# Shaping an antibody Fv against a ComEA family protein

The target was a ComEA family DNA-binding protein from Oscillospiraceae. The site lay on a charged surface of short helices and the loop joining two of them. All binding outcomes and structures below came from computation, and none from experiment.

Target: MIIGYNAFFVPDASGYQYFAASQAEIAVDSGADKTESPAIGVVNINTASEEELDTLPGIGPAIAAEIIAYREENGPFRSPEEIMSVNRIGEKTFEKMKAYITV

Starting Fv: VH: QVQLVQSGAEVKKPGSSVKVSCKASGGSIEYYHIGWVRQAPGQGLEWVGSVLPVVNLANYARKFQGRVTITADKSSNIAYMELTSLRFEDTAVYYCARIDNDDDDSDDSSNKYGMDVWGQGTTVTVSS VL: QSALTQPPSASGSPGQSVTISCTGTYNEVGNDNGISWYQQHAGKVPKLMIFEVSERASGVPDRFSGSKSGNTASLTVSGLQAEDEADYYCSSRLRRTMVFVFGGGTKLTVL

Predicted starting complex, target first:
Amino acid sequence: MIIGYNAFFVPDASGYQYFAASQAEIAVDSGADKTESPAIGVVNINTASEEELDTLPGIGPAIAAEIIAYREENGPFRSPEEIMSVNRIGEKTFEKMKAYITV
Amino acid sequence: QVQLVQSGAEVKKPGSSVKVSCKASGGSIEYYHIGWVRQAPGQGLEWVGSVLPVVNLANYARKFQGRVTITADKSSNIAYMELTSLRFEDTAVYYCARIDNDDDDSDDSSNKYGMDVWGQGTTVTVSS
Amino acid sequence: QSALTQPPSASGSPGQSVTISCTGTYNEVGNDNGISWYQQHAGKVPKLMIFEVSERASGVPDRFSGSKSGNTASLTVSGLQAEDEADYYCSSRLRRTMVFVFGGGTKLTVL
Repeated sequence: MIIGYNAFFVPDASGYQYFAASQAEIAVDSGADKTESPAIGVVNINTASEEELDTLPGIGPAIAAEIIAYREENGPFRSPEEIMSVNRIGEKTFEKMKAYITV
Repeated sequence: QVQLVQSGAEVKKPGSSVKVSCKASGGSIEYYHIGWVRQAPGQGLEWVGSVLPVVNLANYARKFQGRVTITADKSSNIAYMELTSLRFEDTAVYYCARIDNDDDDSDDSSNKYGMDVWGQGTTVTVSS
Repeated sequence: QSALTQPPSASGSPGQSVTISCTGTYNEVGNDNGISWYQQHAGKVPKLMIFEVSERASGVPDRFSGSKSGNTASLTVSGLQAEDEADYYCSSRLRRTMVFVFGGGTKLTVL
């Protein structure tokens, strides 16, 4: 599910340009037994629900909603690092989650 | 400590372009937004736009969209702002500044969403 | 033209308090946008004083404080000192963006 779309459709963004949407796929890690539990539970930030995003370290419901709002307004993330364009996500928060996310 | 050093003053004719550089030392800008702010003589501060260097993702104030390009070269630790079709009213000091977008304040040094490090400014004069 | 309205000037005597207002719309100030304040001495670069409405930047004395009520943010400078004489700018980060808007600036004079 798509949660909170109506709350995020207010057109208020100005003065920035979007990158073209890129195809994001969940990296399937089912055959890699050497990865630890956090690495096995990789979250695709382009497709994850608010609940799934809320499981990420450093991410609660408010920031998870910001991730969804960003991708709805700007299109899919082109790389995991683009998540630092999301409100409230910078270097320290990214470092906590980077092992657990994919595009 | 991160420091931002900008390129030198420029004198340009109307209709030309200028590209200002902003080189960081003492730390990487890769994961920080780099903003650009200008100040015309005797006037206040005005937002131009910003870039996230790690992905070269930029945004621009509506006033400058179509005339400004903001980029970064994360390997050299330099951000750039290019303004085209220069007009007399583009005469200003152009500053770059670092912006921390992080809500994490675990080390008490976060200046969340503040422009906490500023370049020295680059004077651009548009004159015929 | 500035997006946020500040008084063009303010003044106070040493030891007094002065409050500088910064007024905008709901989408500029009244919502959950972070508000920052910058000090600029004549001929110098701006310096971050307050971020996130009320948080002091590192090294800023506690006589500088920020607040917000409705669509107005405020910077209060208590215990005025001569070195506080400068221009002061408020700034808002527009929600869900890295777009900032600035106030027109307030020239603070210490009498």

Binder residues are marked VH or VL and numbered sequentially along each chain, without an antibody numbering scheme. Unmarked residues are the target's.

At the start, CDR-H1 and CDR-H2 covered the helical residues E81, E82, M84, S85 and E91. CDR-H3 followed the V86–G90 loop to K92 and T93, while CDR-L3 reached N87 and E66. Each round was made from, and compared with, the best design so far, called the working design.

## Round 1: VH V55I

VH V55, in CDR-H2, rested against E81 and E82. Lengthening it to isoleucine left the ranking about level, and the edit was not kept. The pose shifted, but isoleucine met the same glutamates, so its extra methyl group apparently added little.

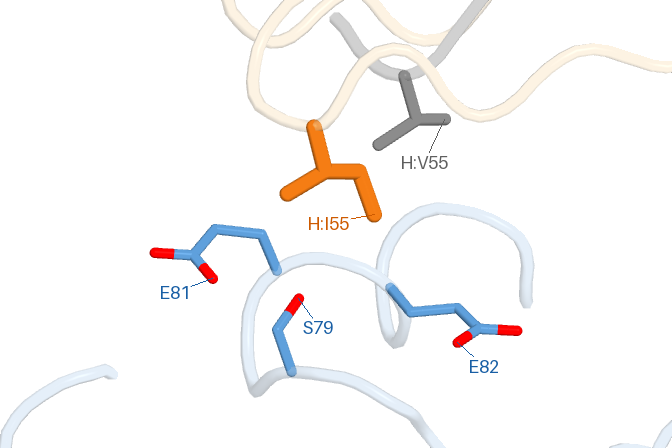
VH V55I beside S79, E81 and E82, with the old side chain gray, the new one orange and target residues blue. Each close-up shows one of several predicted models, with close polar atoms joined by dashes; the description keeps to bonds found in a majority of the models.

## Round 2: VL T97K

VL T97, in CDR-L3, had no lasting contact with the target. The lysine variant ranked higher and became the working design. Lysine found no stable partner either, and the shifted pose lost the hydrogen bond from VH Y32 to E91, so contacts did not explain the gain.

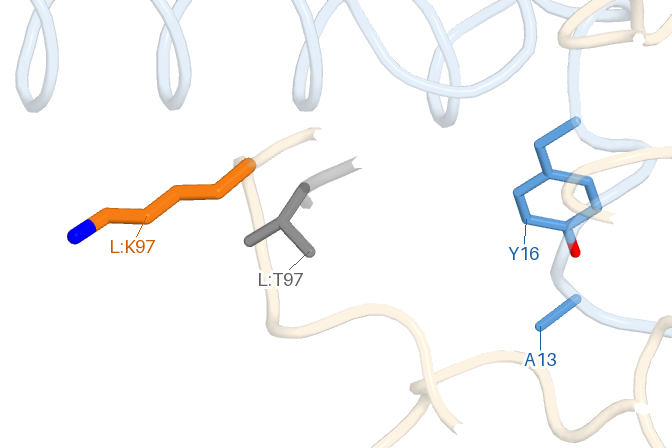
VL T97K with A13 and Y16.

## Round 3: VH D103Y

VH D103, in CDR-H3, lay against R88 and shared a backbone hydrogen bond with it. With tyrosine, the Fv was expected to be a stronger binder, and the edit stayed. Tyrosine kept the packing without that bond, while VH Y32 regained E91. An aromatic ring may suit arginine's long, flat-ended side chain.

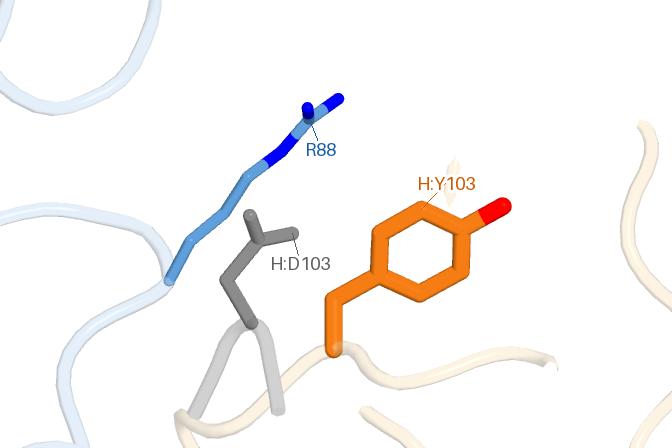
VH D103Y at R88, with the old binder laid onto the new pose.

## Round 4: VL R96N

VL R96, in CDR-L3, touched A69 and E73, and its backbone bonded to N74. Asparagine ranked about the same and was set aside. It added packing on Y70 and a hydrogen bond to E73, while VL K97 traded a bond to N74 for a salt bridge with E73. These changes may have balanced out.

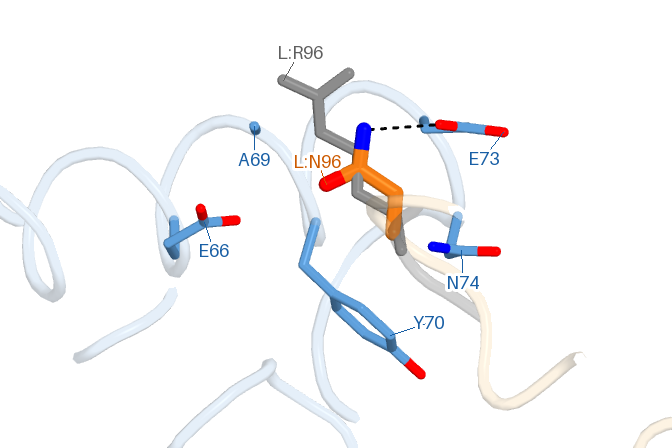
VL R96N among E66, A69, Y70, E73 and N74.

## Round 5: VH V55I + VH D104S + VL R95P

VH V55 now only grazed S79 and E81, VH D104 in CDR-H3 had no regular partner, and VL R95 in CDR-L3 formed a salt bridge with E66. The combination ranked higher, and all three edits were carried forward.

Isoleucine settled against E81 and E82, serine stayed free, and proline brushed E73. In the shifted pose, VL D32 and VL N33 bonded to R88 and N87, respectively. This added grip may have helped, but no single edit could be credited.

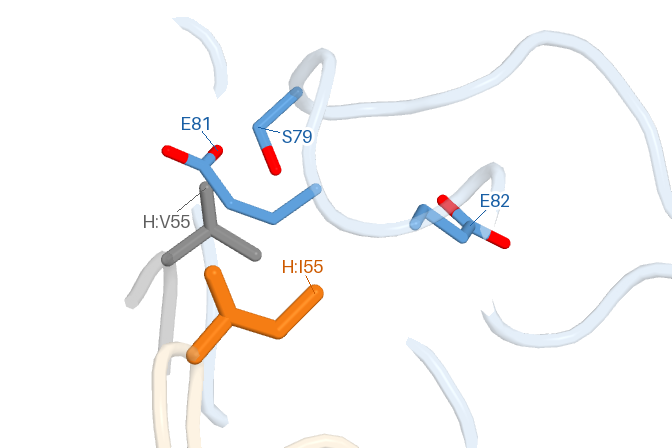
VH V55I near S79, E81 and E82.

## Round 6: VH D102N

VH D102, in CDR-H3, hydrogen-bonded to the backbone from G90 through T93 and to the T93 side chain. The asparagine variant was expected to be a weaker binder and was dropped. Only the bonds to E91 and K92 survived. Backbone NH groups exposed at the start of a helix suit a carboxylate, which a neutral amide probably could not replace.

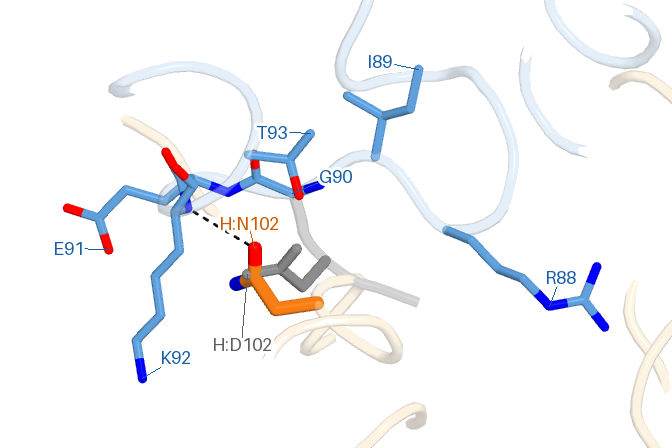
VH D102N beside the stretch from R88 to T93.

## Round 7: VH L52V + VH L57S + VH N59L

In CDR-H2, VH L52 lightly touched E81, M84 and S85, VH L57 leaned on E82, and VH N59 had no consistent contact. This variant ranked far lower and was discarded. No reliable pose emerged. Shortening both leucines may have stripped nonpolar cover from the helix, though the edits were not separated.

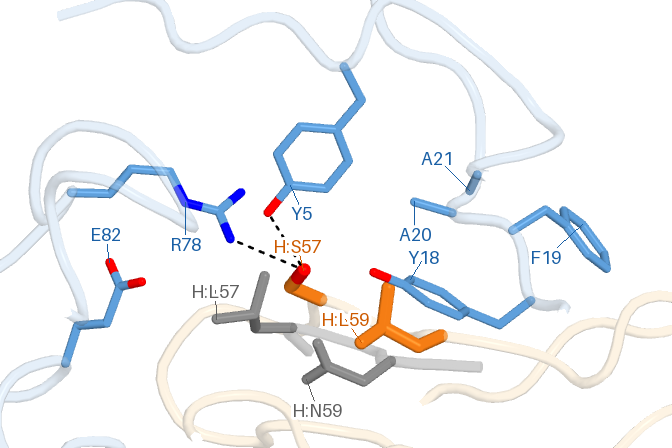
VH L57S + VH N59L, with target residues including Y18, F19, R78 and E82.

## Round 8: VH Y113K

VH Y113, in CDR-H3, hydrogen-bonded to N87 and lay against R88. Lysine lifted the design to a higher rank and was retained. It made the same contacts, which left the improvement unexplained.

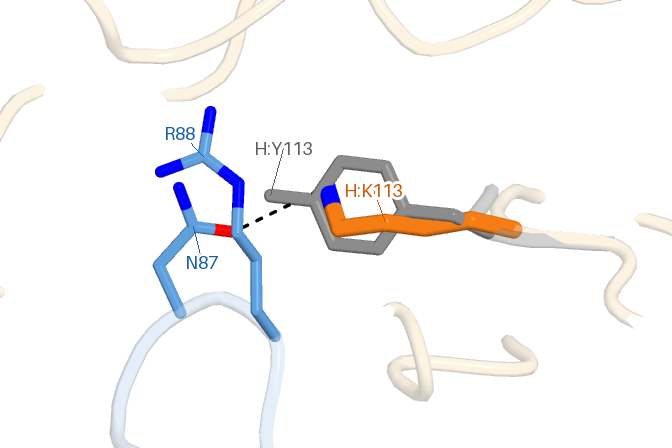
VH Y113K at N87 and R88, with the old binder laid onto the new pose.

## Round 9: VH D100S + VH D105T + VH D107P + VL R96N

None of these CDR-H3 aspartates held the target steadily. VL R96 touched A69, formed a salt bridge with E73 and bonded to N74 through its backbone. Together, the edits were expected to make a stronger binder, and all entered the working design.

The new VH residues remained unengaged, while VL N96 again reached Y70 and hydrogen-bonded to E73. VH N101 exchanged a backbone bond with R88 for bonds with I89 and G90. Since VL R96N alone had been neutral, shedding spare negative charge or reshaping CDR-H3 plausibly contributed.

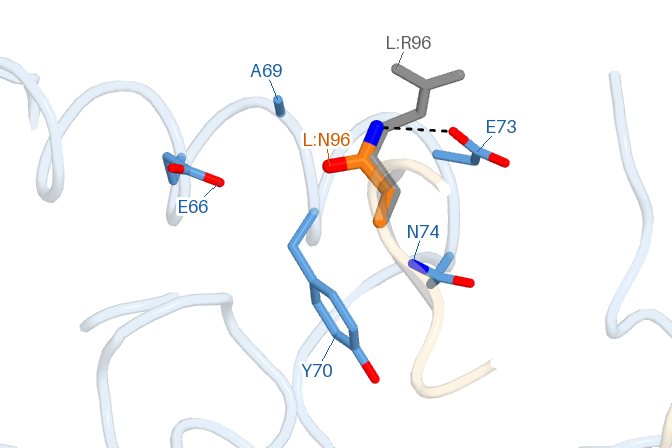
VL R96N near A69, Y70, E73 and N74, with the old binder laid onto the new pose.

## Round 10: VH N56G

VH N56, in CDR-H2, had no persistent target contact. The ranking was essentially unchanged with glycine, so asparagine stayed. Glycine was also unengaged, and a new salt bridge between VL D32 and R88 in the shifted pose brought no evident benefit.

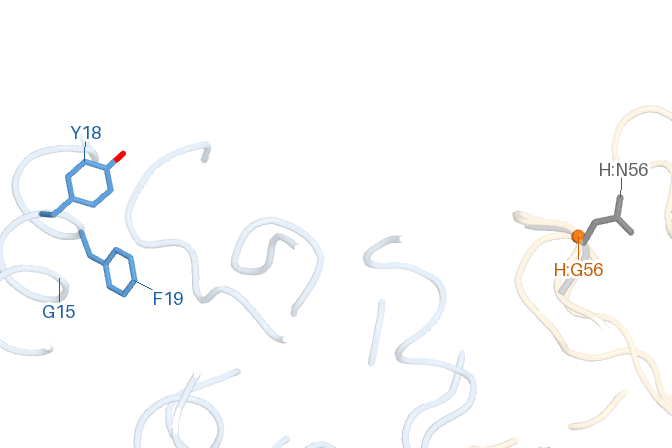
VH N56G with G15, Y18 and F19.

## Round 11: VH L52I + VL R93T + VL K97R

VH L52 rested on M84. VL R93, in CDR-L3, bonded to the S85 backbone and lay against N87, while VL K97 now held E73 and N74. The expectation was a much weaker binder, and the working design stood. The complex could not be placed with confidence. Threonine probably lacked arginine's reach, but any of the edits could have been responsible.

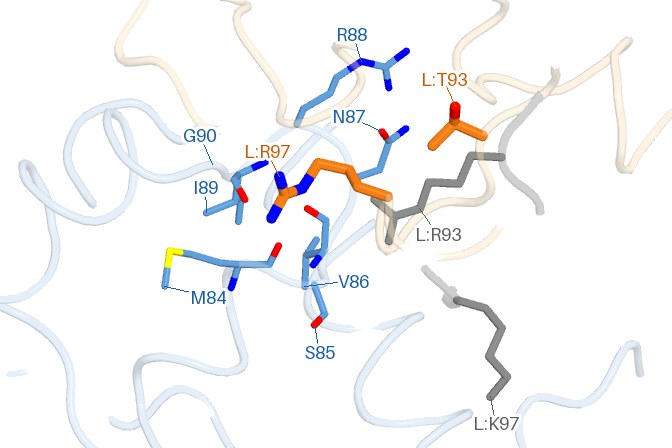
VL K97R + VL R93T with M84 through G90, the variant laid onto the earlier design's pose.

## Round 12: VH N56G + VH Y103R + VL N96R

VH N56 was unengaged, VH Y103 lay on R88, and VL N96 contacted A69, Y70, E73 and N74. The set ranked lower and was not adopted.

Glycine stayed free, and VL R96 formed a salt bridge with E73. VH R103 still met R88, placing like charges together. Repulsion was a plausible but unproven cause, given that the other two positions had tolerated single swaps between these residues.

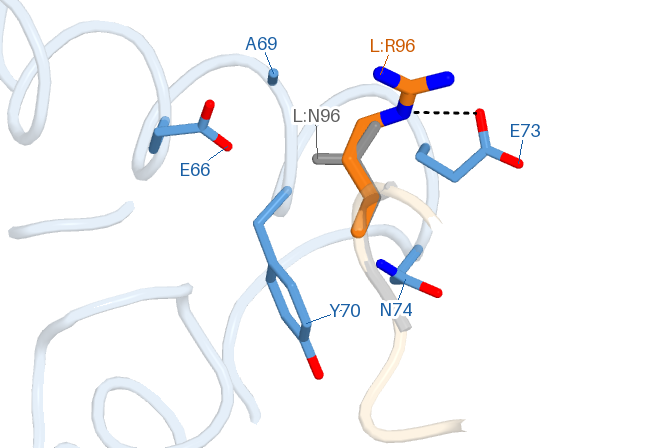
VL N96R beside E66, A69, Y70, E73 and N74.

## Round 13: VH Y103D + VL N33D + VL K97S

VH Y103 covered R88, the backbone of VL N33 in CDR-L1 bonded to N87 and R88, and VL K97 held E73 and N74. The variant fell far lower in the ranking and was left behind.

Both edited VL residues lost their contacts, VH D103 moved to G90 and T93, and VH N101 lost its bonds to M84 and V86. CDR-H3 seemed to have slipped along the site, although the responsible edit was unclear.

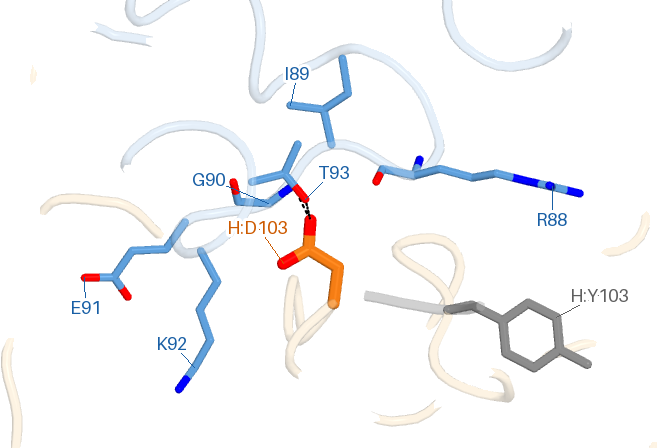
VH Y103D with R88 through T93, the old binder laid onto the new pose.

## Round 14: VH D102G

VH D102 still gripped the G90–T93 backbone, despite the nearby negative charge of E91. With glycine, a far weaker binder was expected, and aspartate remained. No dependable pose was found. Glycine removed every side-chain bond and probably loosened the loop, consistent with the milder loss for asparagine.

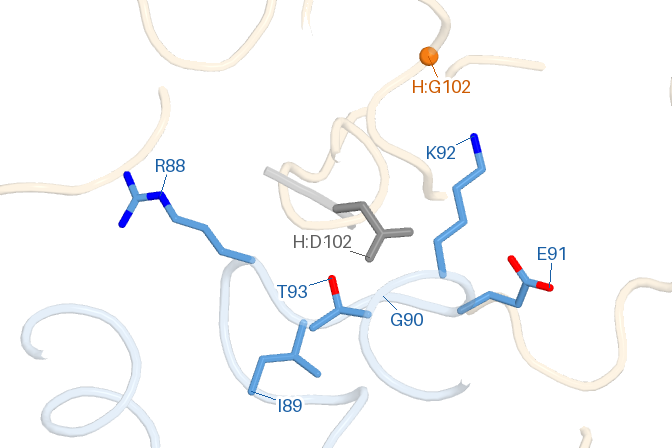
VH D102G with R88 through T93, the variant laid onto the earlier design's pose.

## The resulting design

The best design came from round 9. It ranked far higher than the start and had a confidently predicted interface. It carried VH V55I + D100S + D103Y + D104S + D105T + D107P + Y113K and VL R95P + R96N + T97K.

Final Fv: VH: QVQLVQSGAEVKKPGSSVKVSCKASGGSIEYYHIGWVRQAPGQGLEWVGSVLPVINLANYARKFQGRVTITADKSSNIAYMELTSLRFEDTAVYYCARISNDYSTSPDSSNKKGMDVWGQGTTVTVSS VL: QSALTQPPSASGSPGQSVTISCTGTYNEVGNDNGISWYQQHAGKVPKLMIFEVSERASGVPDRFSGSKSGNTASLTVSGLQAEDEADYYCSSRLPNKMVFVFGGGTKLTVL

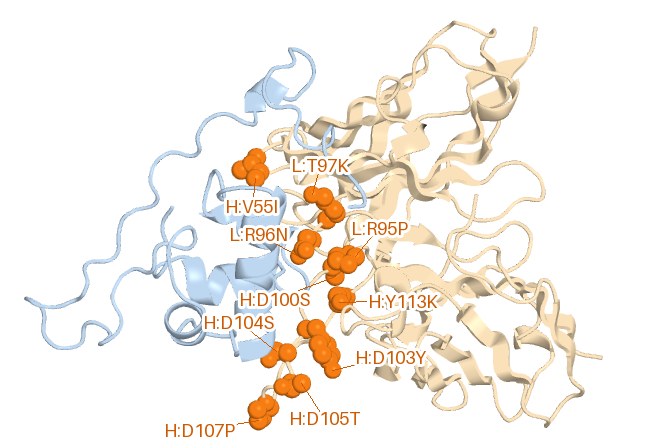
The final complex, with the target pale blue, the binder pale orange and side chains differing from the start as orange spheres.

## What the predictions favored for this target

The clearest preference was for aspartate at VH 102, capping the helix that began after G90. Beside it, VH N101 supplied a small amide to bond with the target backbone. Single edits also favored tyrosine at VH 103 against R88, lysine at VH 113 near N87, and lysine at VL 97, which eventually engaged E73 and N74.

Around this core, VH Y31 and VH Y32 met E91, VH H33 bonded to M84 and S85, and nonpolar side chains at VH 52, 54, 55 and 57 covered E81, E82 and M84. VL R93 and VL N33 held the N87 region.

The predictions argued most directly against replacing VH D102. On evidence from combined edits only, they also disfavored shortening the CDR-H2 leucines or VL R93, putting a charge at VH 103, and keeping spare aspartates in CDR-H3.